A lone arginine stood out on the strands of this site, in a surface otherwise rich in acidic and hydrophobic side chains. The target was a DUF3887 domain-containing protein from Aquimarina, and the binder was a nanobody of 121 residues.

Target sequence: MRKLTYVLLLFGFHFGFAQTDADYDKSITTAIEAFKTGDEKKVFDLFSTDLQTTLSAEKIKELLTGTVKEFGAPSGEFDFMMEEEGVKRYLIQTDVDSFMLEIKLSGDLKITSFSVH

Starting nanobody: QVQLQESGGGLVQAGGSLRLSCAASGTIFSRHVTGWYRQAPGKEREFVAAIMIRGKTEYADSVKGRFTISRDNAKNTVYLQMNSLKPEDTAVYYCAVWIIDSRGRLLDKYWGQGTQVTVSS

Predicted complex (target, then binder):
């Protein structure tokens, strides 16, 4: 459990960073519920206007259902894996496997990048 | 219980190669997500590579094309083949496993003791 200890130690003396991680945790939790229910509106309504033009609600529904078909339904557990060029990658646990969710939030907490590996 | 033992670290010239191994007891790697992290002196631990339960791999951009993670289920061992090594790759490399129950819930994470990789210029 050293990973959790290091994260708490680092963000414990920088409370601003802990709030930023909490914002991502909320967005990931919302995404997990969208995968579980097939309700694309839960995440589409959080997209930036630009992302909405490139990734339609229909495409999001296909992404949600296809991900669950291939990898299983999310259990609710997730873990941060890495960040690159502002895009964060999270490991999403399912009942039978795991998948990577890439996500980026703008300063006003809109989703500007959203994809599955 | 779960124990992870890394091996294969050492001193190597820039441009050289090393293969790290991680042997597990108390768990079966093919049932869990496994991976490698590294930590350089004075820096935070960072993700290097992971292999998913069904075999898909993920890499940090800084190592893509140079490092390869693989799993030998018969030996219950995960490997990190590191090619084209750079001084910036110098770090302690840690093996990690995410223990997942039959319902897909994360029960725990385990880390190895680490193996030192030093890349000289």
């Amino acid at each position: 459990m050293r990973k959790l200890t290091y994260v708490l130690l680092l963000f414990g003396f920088h409370f601003g960073f802990a709030q930023t991680d909490a914002d991502y945790d909320k967005s990931i939790t919302t995404a997990i519920e969208a995968f579980k229910t097939g309700d694309e509106k839960k995440v589409f309504d959080l997209f930036s206007t630009d992302l909405q033009t490139t990734l339609s609600a229909e495409k999001i529904k296909e992404l949600l259902t296809g991900t669950v078909k291939e990898f299983g339904a999310p259990s609710g557990e997730f873990d941060f894996m890495m960040e690159e060029e502002g895009v964060k990658r999270y490991l999403i646990q399912t009942d039978v496997d795991s998948f990577m969710l890439e996500i980026k939030l703008s300063g006003d907490l809109k989703i500007t990048s959203f994809s599955v590996h | 219980q779960v124990q992870l033992q890394e091996s294969g670290g050492g001193l190597v010239q820039a441009g050289g190669s090393l293969r790290l191994s991680c042997a597990a007891s108390g768990t079966i790697f093919s049932r869990h997500v496994t991976g490698w992290y590294r930590q350089a002196p004075g820096k935070e631990r960072e993700f290097v590579a992971a292999i998913m339960i069904r075999g898909k791999t993920e890499y940090a951009d800084s190592v893509k094309g140079r490092f390869t993670i693989s799993r030998d289920n018969a030996k219950n061992t995960v490997y990190l083949q590191m090619n084209s090594l750079k001084p910036e790759d110098t770090a302690v490399y840690y093996c990690a496993v995410w223990i997942i129950d039959s319902r897909g819930r994360l029960l725990d994470k385990y880390w190895g003791q680490g193996t030192q990789v030093t890349v000289s210029s």

All structures and outcomes here came from computational prediction, not measurement, and real binding may differ. Numbering runs sequentially along each chain rather than following an antibody scheme.

At the start, that arginine, target R89, formed salt bridges with binder E58 and D61. Binder V33, F47, M52 and W98 covered a hydrophobic patch made of target M81, M82, L91 and M100. The tip of CDR2 met target D97, while CDR3 ran past target S75, E77, D79 and Q93.

## Trial 1: I53L

The CDR2 replacement I53L left predicted binding about the same. Leucine lay against target D97 as isoleucine had, but without the backbone hydrogen bond. Binder K56, E58 and Y59 also gave up some contacts, while R105 gained one with target E77. The starting design remained the running best.

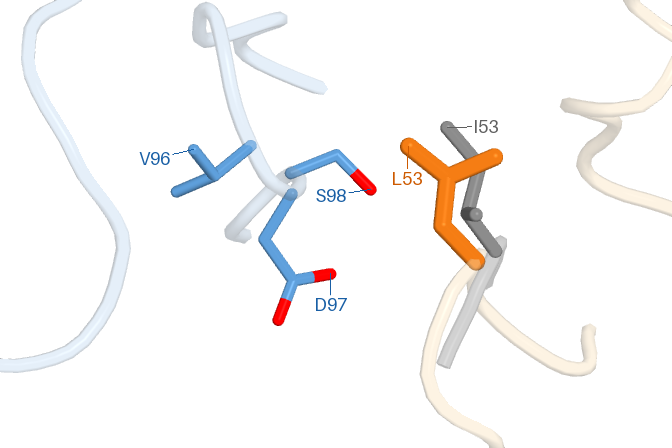
I53L near target V96, D97 and S98, with the old side chain gray, the new one orange and the target's residues blue. Dashes in these pictures mark polar contacts in a single prediction; the discussion ignores those that don't recur across predictions.

## Trial 2: V33Y

V33Y, in CDR1, was predicted to impair binding and was dropped. Valine had rested against target L91, whereas the tyrosine variant could not be placed reliably. A large ring probably did not fit where a small side chain met the hydrophobic patch.

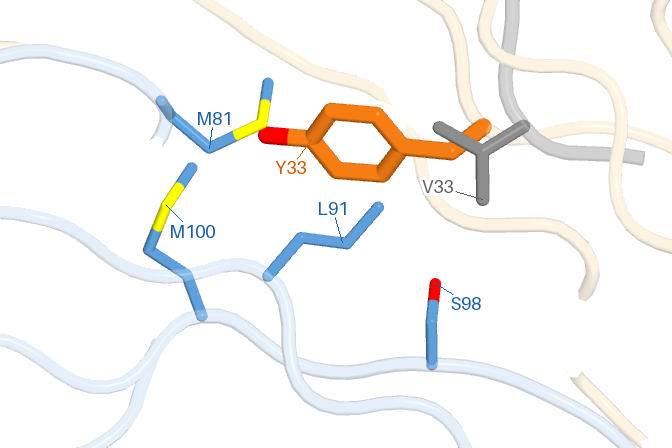
V33Y beside target M81, L91, S98 and M100.

## Trial 3: R54S

With R54S in CDR2, the modelled interaction hardly changed. Arginine had hydrogen-bonded to the backbone of target E70 and leaned on D97. Serine instead bonded to D97 through both side chain and backbone, apparently an even trade. It was not kept.

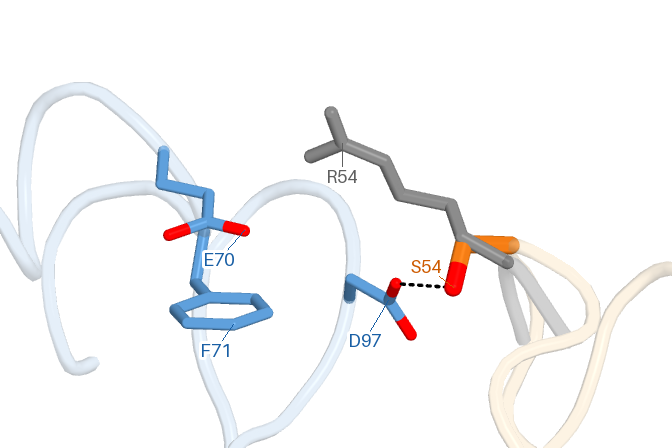
R54S with target E70, F71 and D97.

## Trial 4: E58D and R105K

Together, E58D in CDR2 and R105K in CDR3 were predicted to improve binding. Aspartate preserved the salt bridge to target R89, the hydrogen bond to H117 and the contact with M100, and now also nestled against R89. Lysine settled on target E77, which arginine had only grazed. Binder A60 reached target M82, and binder K64 no longer sat close to the like charge of R89, though binder K56 left H117.

The shorter acid may have allowed a closer fit, but neither replacement was tested alone. The pair entered the running best.

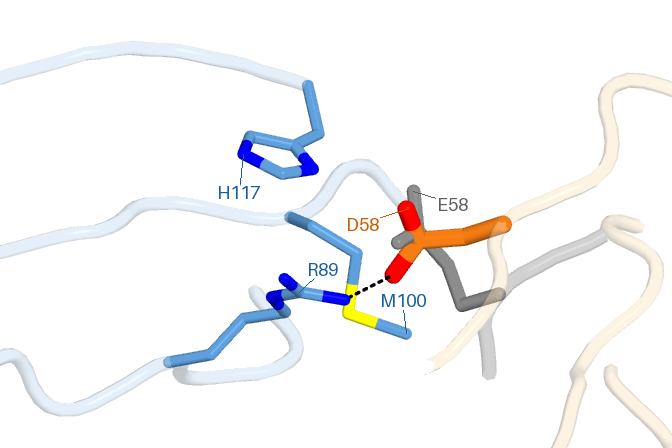
E58D among target R89, M100 and H117.

## Trial 5: D58S, S102R and K109R

The modelled interaction got weaker with D58S, S102R and K109R, and the set was discarded. No dependable pose emerged. Serine removed the charge facing target R89, a plausible cause, but the CDR3 arginines near target D95 and D79 could also have contributed.

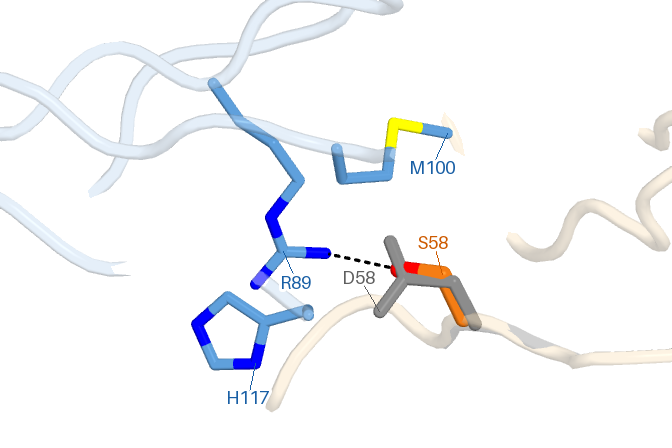
D58S facing target R89, M100 and H117.

## Trial 6: L106H

L106H in CDR3 was predicted to impair binding and was not retained. Leucine had only brushed target E77 and Q93, and histidine brushed E77. Those faint contacts explained little, although the loss of binder G104's backbone hydrogen bond to target S75 suggested a shifted loop.

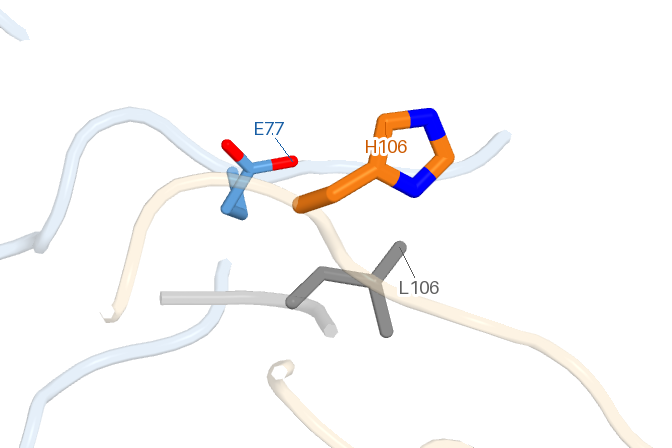
L106H near target E77, with the old binder laid onto the new pose.

## Trial 7: G104E

G104E made no appreciable difference to predicted binding. Glycine's backbone bond to target S75 disappeared and glutamate found no lasting partner, while binder L107 gained contact with target Q93. That bond thus seemed dispensable. The running best kept its glycine.

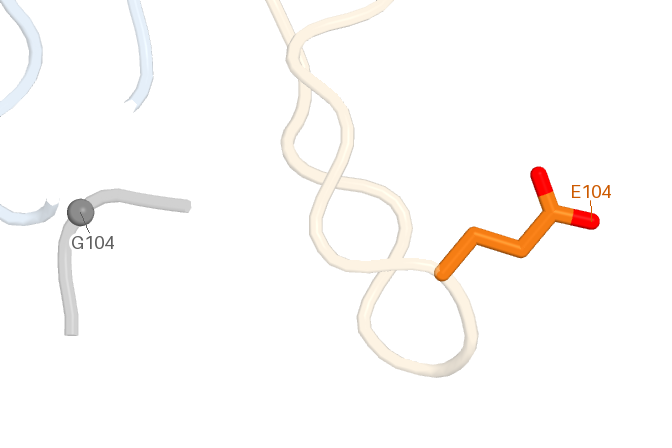
G104E, with the old binder laid onto the new pose and no target residue close enough to draw.

## Trial 8: A50W

A50W, in CDR2, made the modelled interaction much weaker and was rejected. Alanine had lain just within reach of target M100, and with tryptophan the complex had no trustworthy arrangement. The light contact evidently did not mean there was room for a bulky ring.

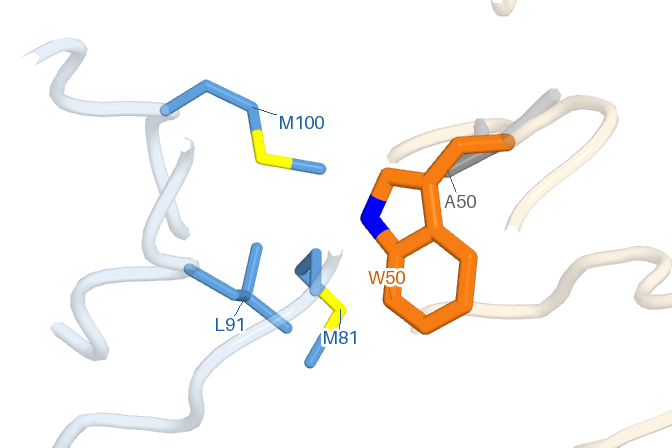
A50W beside target M81, L91 and M100.

## Trial 9: K109L

Predicted binding held roughly steady with K109L in CDR3. Lysine's salt bridge to target D79 gave way to glancing contacts with target R2 and K3. The bridge apparently contributed little, as is common for ion pairs exposed to water. Leucine was not carried forward.

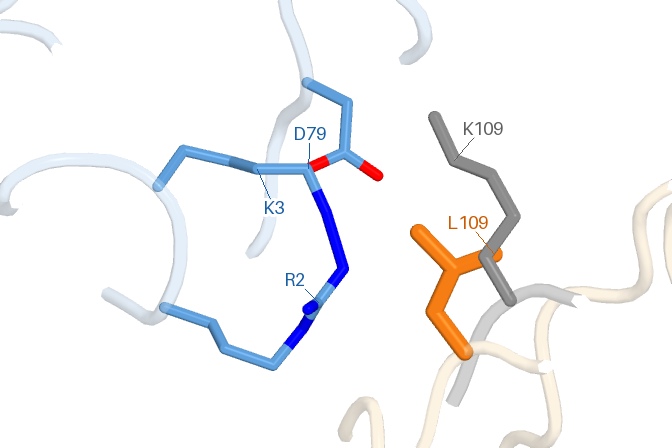
K109L with target R2, K3 and D79.

## Trial 10: D58N and K109D

Combining D58N with K109D was predicted to impair binding, and neither was kept. The pose became uncertain. Asparagine had aspartate's shape but no charge to offer target R89, while the new aspartate put a like charge where lysine had paired with target D79. Either could have been responsible.

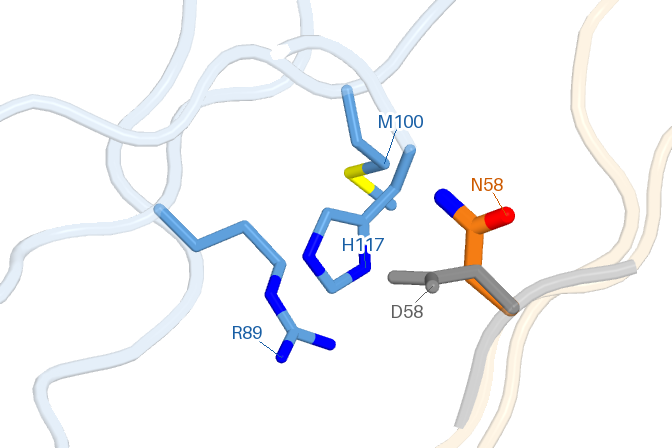
D58N near target R89, M100 and H117, with the variant laid onto the earlier design's pose.

## Trial 11: M52Y and Y59F

The CDR2 pair M52Y and Y59F weakened the modelled interaction and was set aside. Methionine had touched target L91, S98 and M100; tyrosine kept M100 and reached F99 but lost the other two. F59 retained the backbone bond to target R89, although binder D58 no longer lay snugly against that arginine. Leaving L91 may have been costly, but the two effects could not be separated.

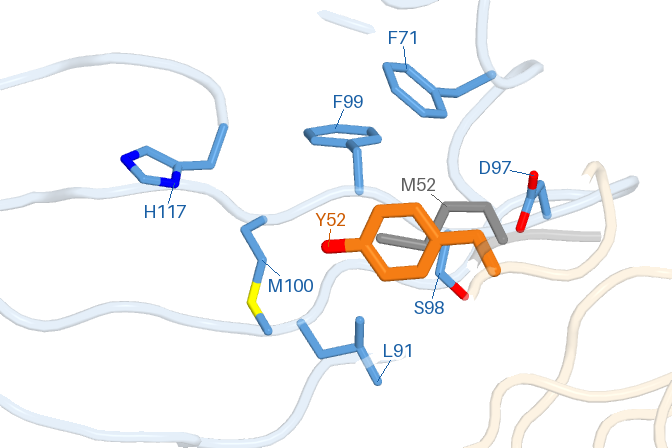
M52Y among target L91, S98, F99 and M100.

## Trial 12: D58T

On its own, D58T was predicted to impair binding severely, leaving no credible pose. Aspartate had engaged target R89, M100 and H117 at once. Threonine, neutral and branched, could not supply the salt bridge, which pointed to a need for the carboxylate and agreed with the serine and asparagine variants. D58 stayed.

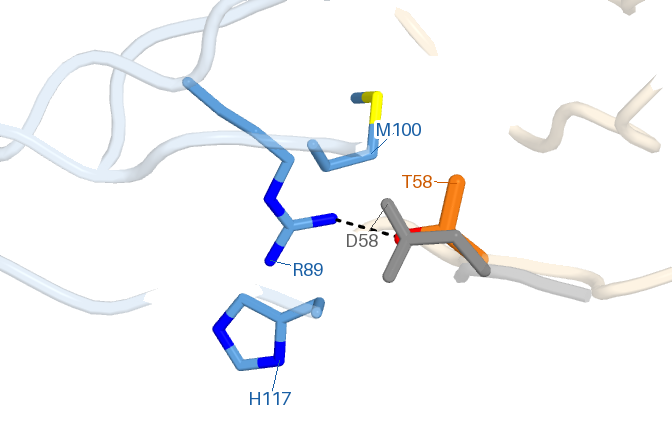
D58T facing target R89, M100 and H117.

## Trial 13: M52N, D58E and G104A

The modelled interaction got far weaker with M52N, D58E and G104A, and all were dropped. The binding geometry was unresolved. Glutamate at 58 had been workable at the start, and position 104 had tolerated a larger residue. Suspicion therefore fell on polar asparagine facing target L91 and M100, though it was not isolated.

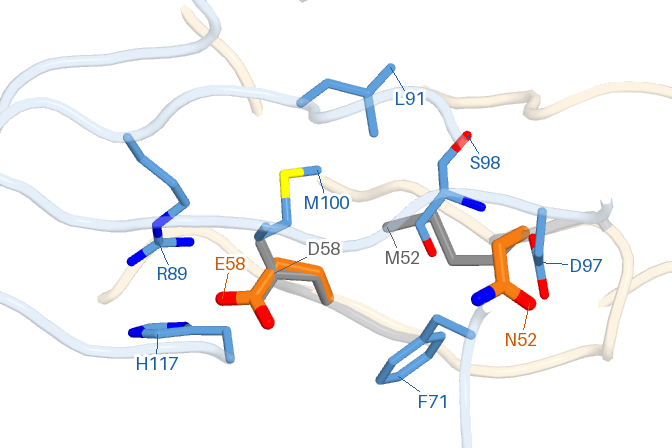
D58E and M52N near target R89, L91, M100 and H117, with the variant laid onto the earlier design's pose.

## Trial 14: R54Y and G104K

R54Y with G104K was predicted to impair binding, so the running best stood. Arginine had contacted target E70, V96 and D97, and glycine had bonded to S75, but the variant had no reliable placement. Each position had tolerated another replacement, so the ring, the lysine or their combination might have been at fault.

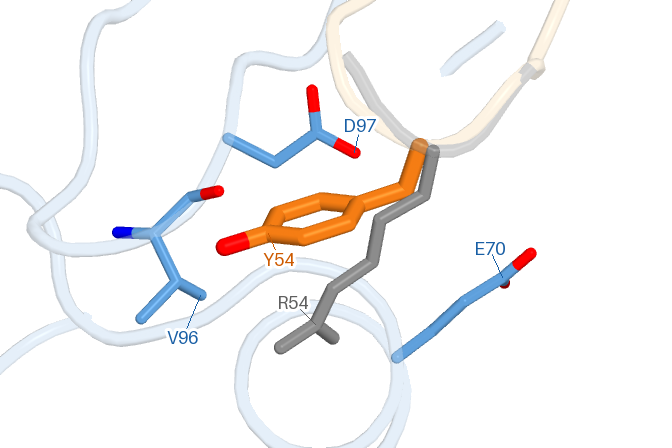
R54Y near target E70, V96 and D97, with the variant laid onto the earlier design's pose.

## Trial 15: M52I, I53P and K56G

Three CDR2 replacements, M52I, I53P and K56G, greatly weakened the modelled interaction and were discarded. No convincing pose remained. Isoleucine brought branching next to target L91 and M100, proline constrained the backbone by D97, and glycine removed the side chain that had rested on F71. Their shares in the loss were unknown.

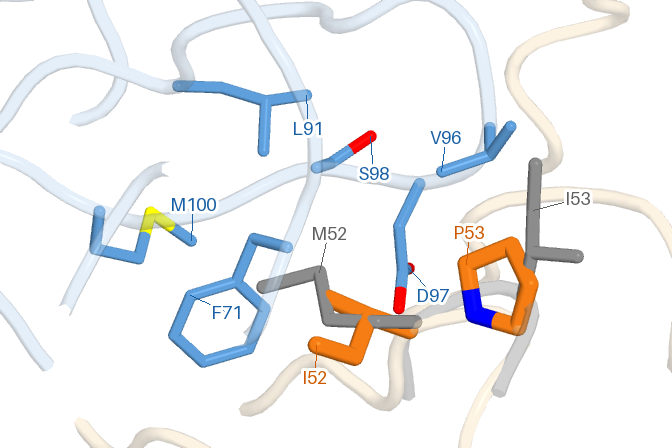
M52I and I53P beside target L91, D97, S98 and M100.

## Trial 16: K56R

K56R in CDR2 was predicted to improve binding and joined the running best. Lysine had rested on target F71 alone, whereas arginine spanned F71 and H117. Its flat guanidinium group suits aromatic neighbours, which may have outweighed the loss of binder M52's contact with target S98 and binder R54's backbone bond to D97.

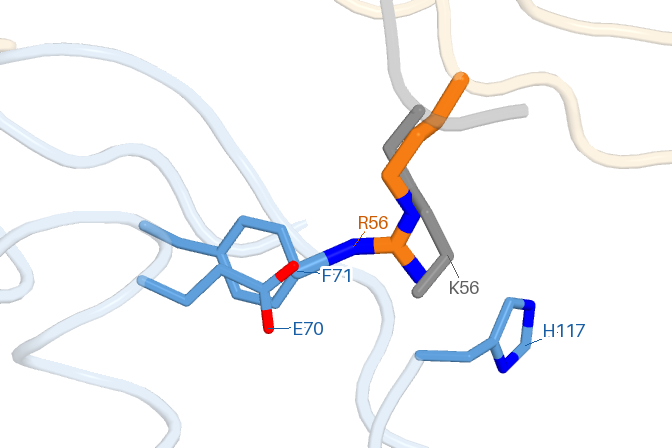
K56R with target E70, F71 and H117.

## Trial 17: R54H and K105R

A large drop in predicted binding followed R54H and K105R, and neither was adopted. R54 had engaged target E70 and D97, and K105 had lain on E77; the variant could not be positioned with confidence. Since the starting design had accommodated R105, histidine was the likelier culprit, a tentative echo of the ring tried at 54 earlier.

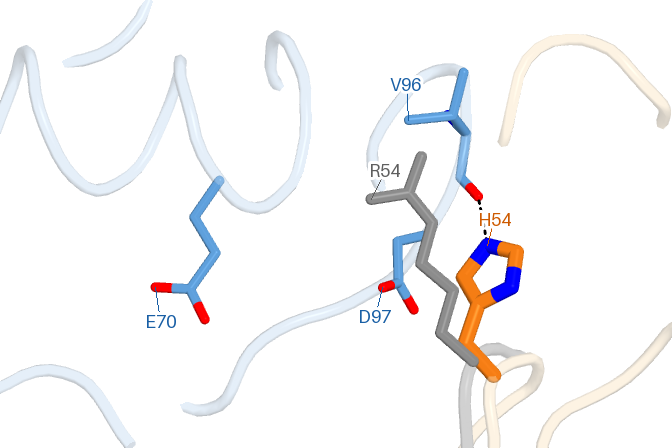
R54H near target E70, V96 and D97.

## Trial 18: M52F, I53P and D108G

With M52F, I53P and D108G, the modelled interaction got much stronger, and all three were kept. Phenylalanine held methionine's contacts with target L91 and M100 and added D97, S98 and F99. Proline still lay against D97, though without isoleucine's backbone bond. Position 108 in CDR3 made no lasting contact before or after. Binder R54 regained its backbone bond to target D97, R56 formed a salt bridge with D97, and L106 gained a backbone bond to target E77.

The ring, lacking tyrosine's hydroxyl, may have fitted the patch better while proline steadied the loop. However, proline had also appeared in a much weaker variant, and no single replacement could be credited.

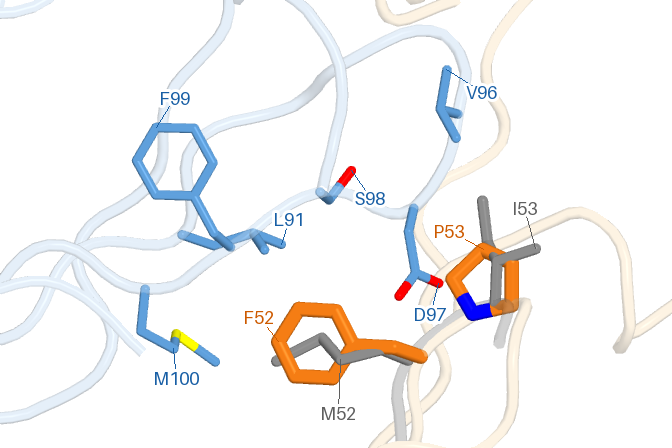
M52F and I53P among target L91, D97, S98, F99 and M100.

## What the target wants from a binder

The overall best design carried M52F, I53P, K56R, E58D, R105K and D108G. It had a confidently modelled interface and far better predicted binding than the start.

Final nanobody: QVQLQESGGGLVQAGGSLRLSCAASGTIFSRHVTGWYRQAPGKEREFVAAIFPRGRTDYADSVKGRFTISRDNAKNTVYLQMNSLKPEDTAVYYCAVWIIDSRGKLLGKYWGQGTQVTVSS

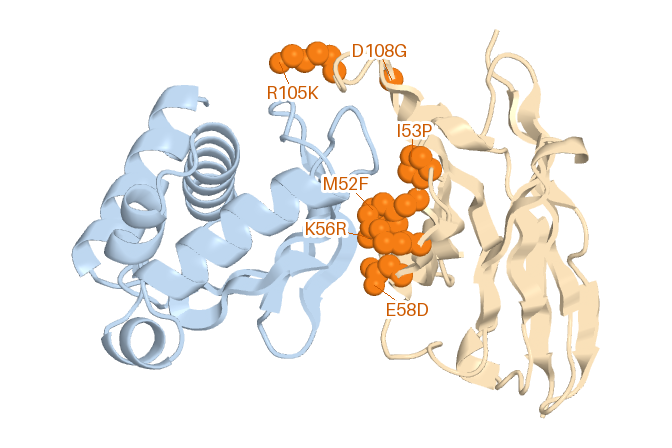
The whole final complex, with the target pale blue, the binder pale orange and side chains that differ from the start as orange spheres.

The predictions favored an interface centred on CDR2: an acid at binder position 58, preferably aspartate, for target R89 and H117; arginine at 56 between target F71 and D97; and a broad nonpolar side chain at 52 over target L91 and M100, best seen as phenylalanine alongside P53 and G108. Binder F47 and W98, never varied, covered the rest of the hydrophobic patch.

They disfavored bulky rings at binder positions 33 and 50, neutral residues at 58 and histidine at 106. Rings at 54, and asparagine, isoleucine or tyrosine at 52, were also suspect, though seen only in combinations. The binder's G104 hydrogen bond and K109 salt bridge could each be lost with little predicted cost.